# Side-chain changes in a minibinder against a bacterial thioesterase

The target was a predicted thioesterase from bacteria.

Target sequence: MRKGMKPYFHVVQYYETDGMRIVHHSNYIRWFEEARVDYLNQAGMPYDRLEELGIMFPVLDVQCSYKAAVPYGVTVKIEMSVEWFDGLKFGVRYVITSEDGAVVHATGSTSHCFLNRELRPIRVKRKYPEIYRRFTEHAEELRGAAARADRLDR

Starting binder sequence: GKRRRRKRVVASARGADGLLYTFVLLYERTDDDPDEDGVYVAPNVRLIISDGVTATVRDAPYEELSEEEKALAVEAARLNQ

Backbone model:
Amino acid sequence: MRKGMKPYFHVVQYYETDGMRIVHHSNYIRWFEEARVDYLNQAGMPYDRLEELGIMFPVLDVQCSYKAAVPYGVTVKIEMSVEWFDGLKFGVRYVITSEDGAVVHATGSTSHCFLNRELRPIRVKRKYPEIYRRFTEHAEELRGAAARADRLDR
Amino acid sequence: GKRRRRKRVVASARGADGLLYTFVLLYERTDDDPDEDGVYVAPNVRLIISDGVTATVRDAPYEELSEEEKALAVEAARLNQ
Repeated sequence: MRKGMKPYFHVVQYYETDGMRIVHHSNYIRWFEEARVDYLNQAGMPYDRLEELGIMFPVLDVQCSYKAAVPYGVTVKIEMSVEWFDGLKFGVRYVITSEDGAVVHATGSTSHCFLNRELRPIRVKRKYPEIYRRFTEHAEELRGAAARADRLDR
Repeated sequence: GKRRRRKRVVASARGADGLLYTFVLLYERTDDDPDEDGVYVAPNVRLIISDGVTATVRDAPYEELSEEEKALAVEAARLNQ
């Protein structure tokens, strides 16, 4: 049995809701980022360490599919997985649920590319082989989670 | 035929002058290989500078940006992670 990464939990804040006490849909994208940061921390590749190496991976695109509104007063669970990685770019998949997983609120994805401090794309395998190896290992471990997310979008 | 797709990264940061700088980093898809260190060519940049009322727009290769503009572009990209 492989060790799994823990999902990220977010307590809905009042300022995230509109006058109907429903979370404004733009906040889901912020929650994706929070989950991504949490994942990197758990994986031993925190942003501070990557910054010291001169590695950035800005967002190329974001997709979000809204399934059920999130009310004020709840905690949501965000599960993410690295869906694909080609050595230059990678894609992340997200599922937002109620804390117990019974309600699916949203699914989504982001894609990213690796840049150096001169904003030039880098082939991570050649430039940073140890980071490539770690990232490849984690992506393989998370493919099962991505498959579950795809079933939820059916 | 299908059009070729360009990659772009859009990132913004507030400069020390209080203006909002938006960097549109435009990467051409090519058959070019990276250099021996695994690094590809720098982007072309569309730089948009706004005070909230008006904006100026300038296009330039990344290497032609000032050192202050380059530093801000890197900070903007870092914040857009």

All structures and effects on binding described here were computed by a structure prediction model, and none was measured in a laboratory.

## The binder's long loop and terminal helix

The first mutant, D37P, replaced a loop aspartate that grazed target Arg126 and Lys127. It came out behind the starting design in the prediction. No reliable pose emerged, so contacts could not explain the loss; removing an acid near basic residues or restricting the backbone may have contributed.

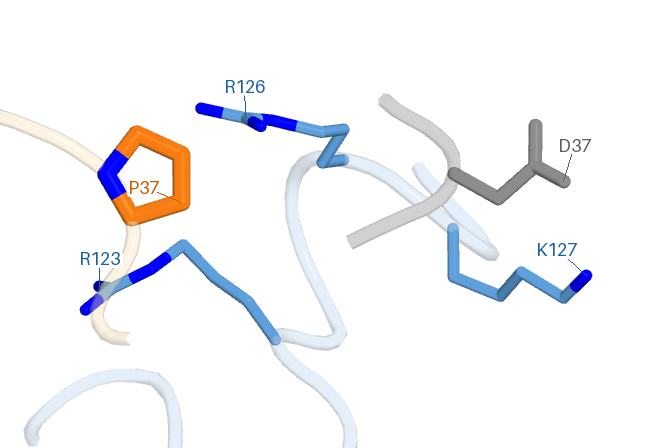
D37P laid onto the earlier pose near target Arg123, Arg126 and Lys127, with the old side chain gray, the new one orange and target residues blue. Only one of the repeated predictions is pictured each time, with dashes for its possible hydrogen bonds; the description keeps to bonds found in a majority of the models.

D35S changed a loop residue that formed a salt bridge with target Arg120 and a backbone hydrogen bond to Arg126. Predicted binding was about the same, and the starting design was kept. Serine only brushed Arg126, suggesting that both interactions were dispensable.

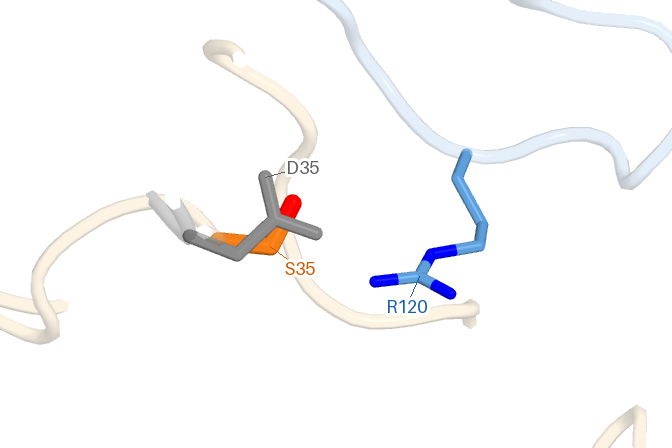
D35S beside target Arg120.

A42E/R78Y altered a loop alanine resting on target Arg120 and a helix arginine salt-bridged to target Glu51. The pair brought a predicted loss. This mutant could not be placed reliably, and neither change could be blamed alone.

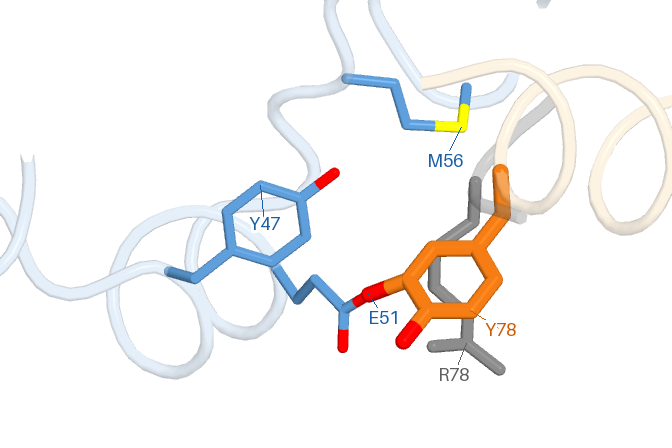
R78Y with target Tyr47, Glu51 and Met56.

N80D replaced a helix residue whose backbone hydrogen-bonded to that of target Val59. The mutant came out level in the prediction and was set aside. It adopted a different pose, with Asp80 grazing target Arg120, so a similar outcome did not mean a similar interface.

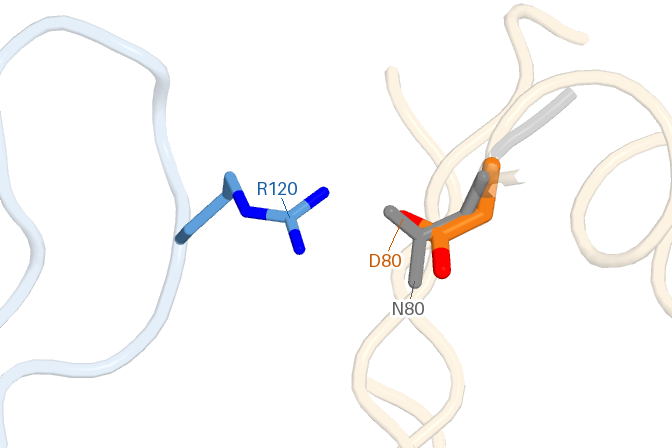
N80D near target Arg120, with the old binder laid onto the new pose.

## The binder's first strand

R8W changed a strand arginine that lightly touched target Leu60. Predicted binding held steady, and the starting design remained the best so far. Tryptophan packed against target Leu60, Lys89 and Cys113, but binder Val9 and Tyr27 lost their packing on target Pro58 and Leu115, respectively. These effects may have cancelled.

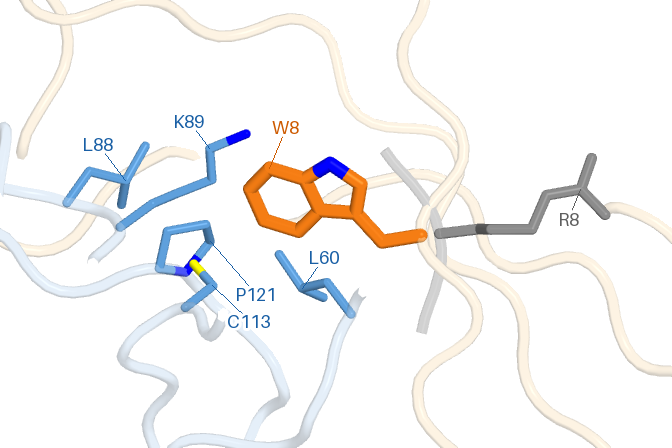
R8W among target Leu60, Lys89 and Cys113.

K7L/V41P replaced a strand lysine lying against the like-charged target Lys89, and a loop valine skimming target Arg120 and Pro121. Predicted binding was far stronger, and both changes were carried forward. Leu7 settled against target Leu60, Cys113 and Pro121, Pro41 stayed marginal, and binder Gln81 gained packing on target Phe57. Trading charge repulsion for hydrophobic contact was a plausible cause, although proline might also have stiffened the loop usefully. Neither change was tested alone.

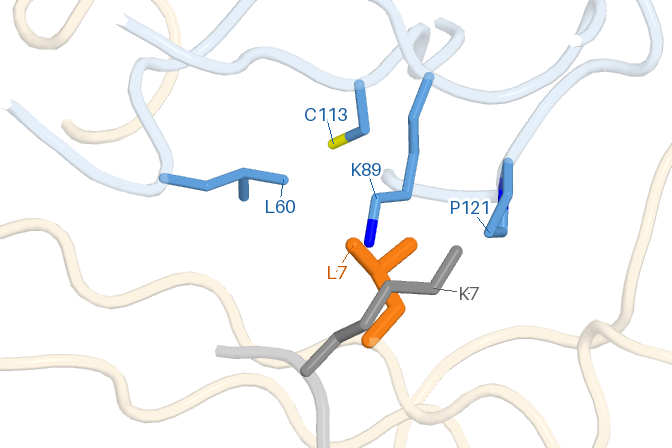
K7L with target Leu60, Lys89, Cys113 and Pro121.

## The long loop and the C-terminus

P34Q, made on the K7L/V41P design, changed a loop proline at the fringe of target Arg123 and Arg126. It made no appreciable difference to predicted binding and was not kept. Glutamine merely grazed Arg123, consistent with a peripheral position.

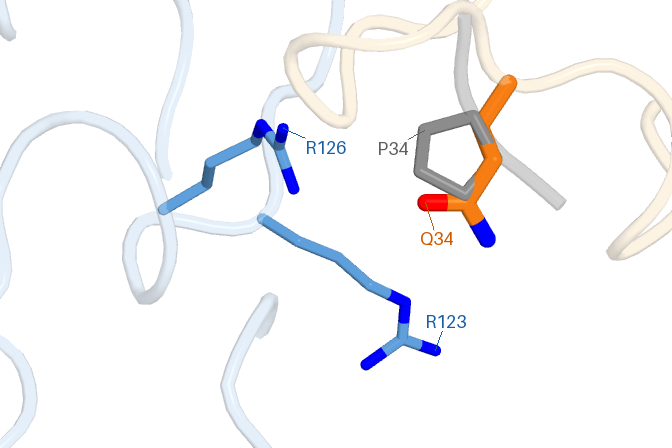
P34Q near target Arg123 and Arg126.

G38Q added a side chain where the loop's backbone hydrogen-bonded to the backbone of target Arg123. The predicted loss was large. Gln38 still bonded to Arg123 through its own backbone, but the backbone pairing was gone. Binder Leu7, Asp35 and Val39 also lost interactions with target Pro121, Arg120 and Lys127, respectively. Glycine probably allowed a loop shape that larger residues disturbed.

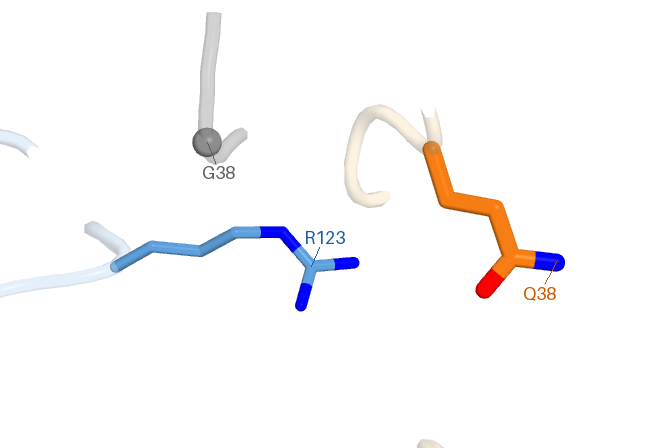
G38Q at target Arg123, with the old binder laid onto the new pose.

Q81V replaced the last residue, which lay against target Tyr47, Met56 and Phe57 and hydrogen-bonded to the Phe57 backbone. In the prediction it drew level with the best design so far, which was retained. Valine kept the aromatic contacts and made a backbone hydrogen bond to target Arg36, perhaps offsetting what it lost.

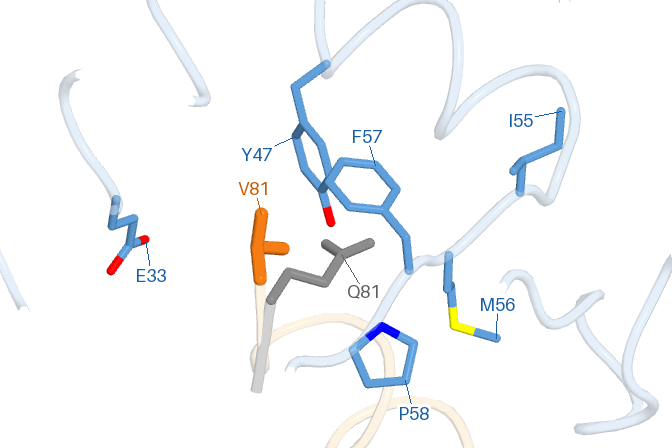
Q81V beside target Tyr47, Met56 and Phe57.

E36Y changed a loop glutamate that scarcely reached target Arg126. This mutant came out far behind in the prediction. Tyr36 packed against target Arg123 and made a backbone hydrogen bond to it, but binder Gly38 lost its pairing with that residue and binder Leu7 left target Pro121. The new contacts apparently came at the cost of a more favorable loop arrangement.

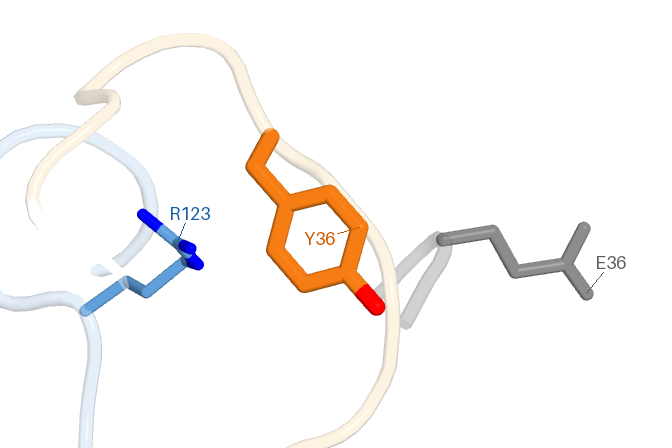
E36Y at target Arg123, with the old binder laid onto the new pose.

## In and around the target's Leu119 loop

L25A shortened a second-strand leucine that rested on target Leu119. Predicted binding was essentially unchanged, and leucine was retained. Alanine made no steady contact, but binder Pro43 now packed against Leu119, possibly compensating.

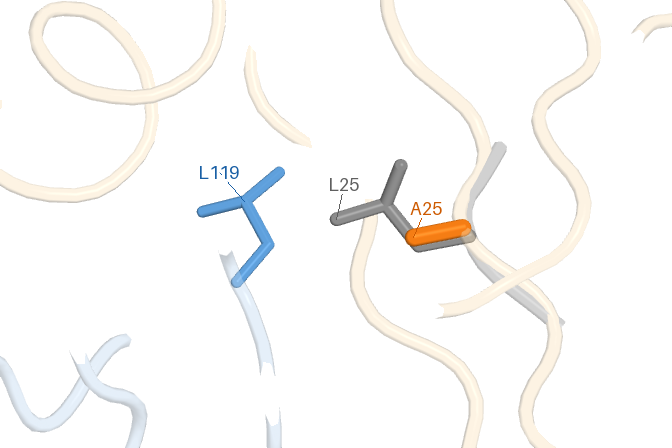
L25A beside target Leu119.

D37P/Q81S changed the aspartate grazing target Lys127 and the glutamine lying on target Tyr47, Met56 and Phe57. Predicted binding was weaker. Pro37 brushed target Arg126, while Ser81 held only Phe57. Because D37P had also lost alone, the loop change was the likelier cause, though serine could have contributed.

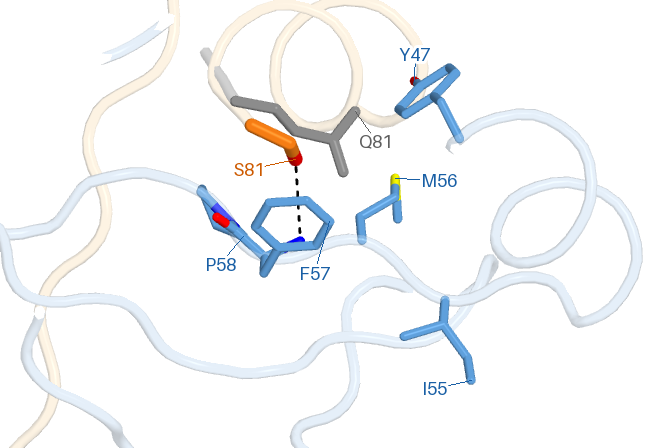
Q81S with target Tyr47, Met56 and Phe57.

Y40E/A73Y replaced a loop tyrosine lying across target Leu88, Pro121 and Arg123, and a helix alanine just reaching target Leu119. The result was a predicted loss. Glu40 kept the packing and backbone bonds and formed a salt bridge with Arg123. Tyr73 packed against Leu119, but binder Leu25 and Tyr27 ceased to. Either crowding there or removal of the ring at position 40 could have outweighed the new salt bridge.

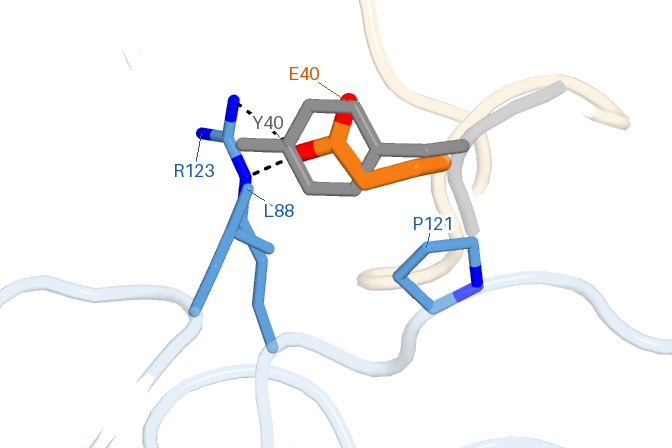
Y40E among target Leu88, Pro121 and Arg123.

D37I/Y62A removed the aspartate near target Lys127 and a loop tyrosine covering target Glu118 and Leu119. The mutant fell behind in the prediction. Ile37 only skimmed target Arg120, and Ala62 had no steady partner. The lost acid, the lost aromatic surface or both may have mattered.

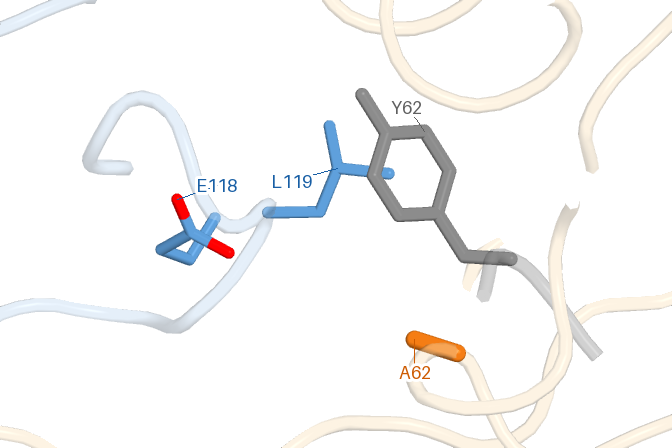
Y62A beside target Glu118 and Leu119.

Y27F/G38E altered a strand tyrosine hydrogen-bonded to the backbone of target Leu119, and the glycine paired with target Arg123. Predicted binding weakened. Phe27 packed against target Leu115, Leu119 and Pro121 but lacked the hydroxyl for that bond. Glu38 kept the backbone pairing and reached target Arg126 and Lys127, while binder Asp35 switched from target Arg120 to Arg123. The missing hydroxyl and a shifted loop were both possible causes.

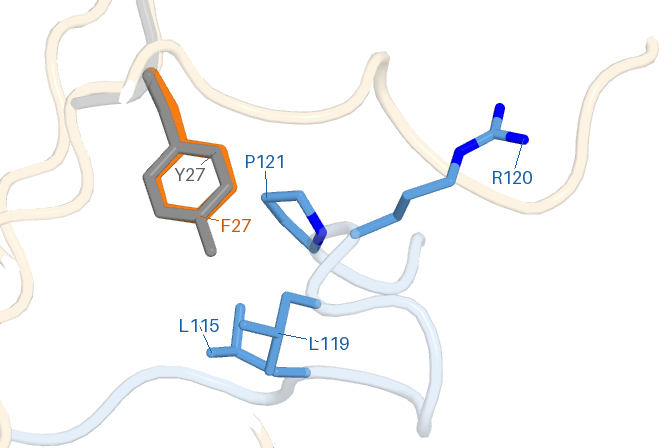
Y27F with target Leu115, Leu119, Arg120 and Pro121.

## The binder's N-terminal edge

R5E reversed the charge of a loop residue with no steady target contact. It gave a large predicted gain and became the best design so far. Glu5 made no steady contact either. Elsewhere, binder Asp37 replaced Val39 against target Lys127, but the contacts offered no clear explanation. Reducing the positive charge of the binder's basic N-terminus may have eased longer-range repulsion from this basic target surface.

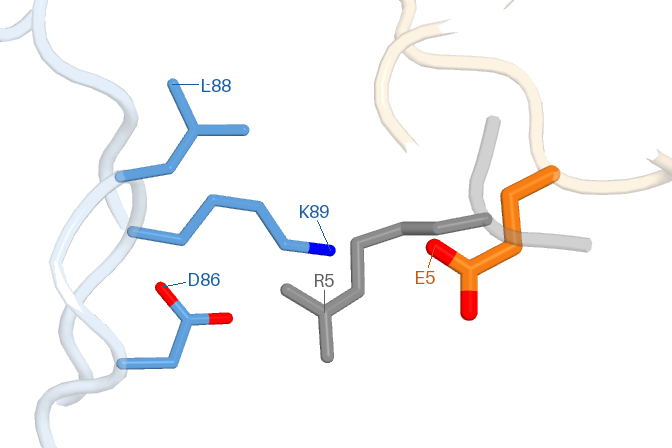
R5E with target Asp86, Leu88 and Lys89.

L7F/Y62H changed the leucine on target Leu60 and Cys113 and the tyrosine on target Glu118 and Leu119. It came out behind the R5E design in the prediction. Phe7 kept the same partners, whereas His62 held only Glu118, and a new salt bridge between binder Glu5 and target Lys89 did not rescue the mutant. Reduced coverage of Leu119, also seen with Y62A, was a plausible cause, although the bulk of phenylalanine could not be excluded.

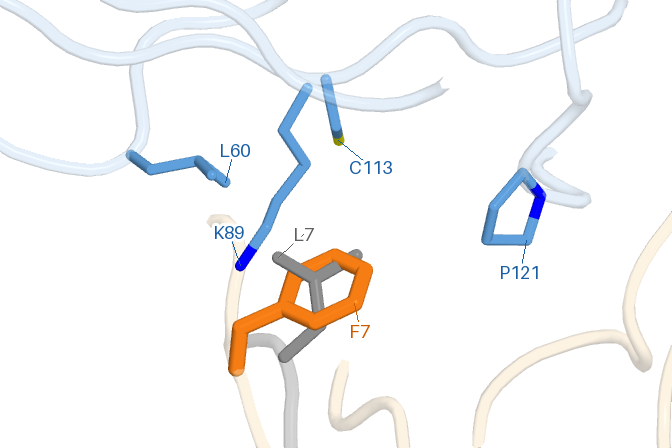
L7F among target Leu60, Lys89, Cys113 and Pro121.

## The whole interface

The best design overall carried R5E/K7L/V41P. Its predicted binding was far stronger than that of the starting design, and its interface was modelled with confidence.

Final binder sequence: GKRRERLRVVASARGADGLLYTFVLLYERTDDDPDEDGVYPAPNVRLIISDGVTATVRDAPYEELSEEEKALAVEAARLNQ

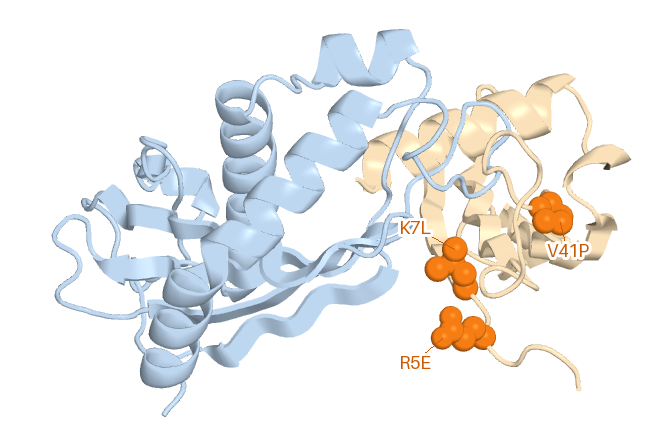
The final complex, with the target pale blue, the binder pale orange and the side chains that differ from the start as orange spheres.

The predictions favored less positive charge near the binder's N-terminus: glutamate at position 5, and leucine at position 7 against target Leu60 and Cys113, the latter introduced together with Pro41. They also favored a loop that paired its backbone with the target's, using binder Gly38 at target Arg123 and binder Tyr40 at target Pro121, with acids at positions 36 and 37 near target Arg126 and Lys127. The preferred designs kept binder Tyr27 and Tyr62 around target Leu119, although the evidence for all three tyrosines came from paired changes.

Binder positions 8, 25, 34, 35, 80 and 81 each tolerated a single change without predicted benefit. The predictions argued against tyrosine at position 36, proline at 37 and replacing Gly38, and more broadly against adding contacts at the expense of the loop's fit along the target.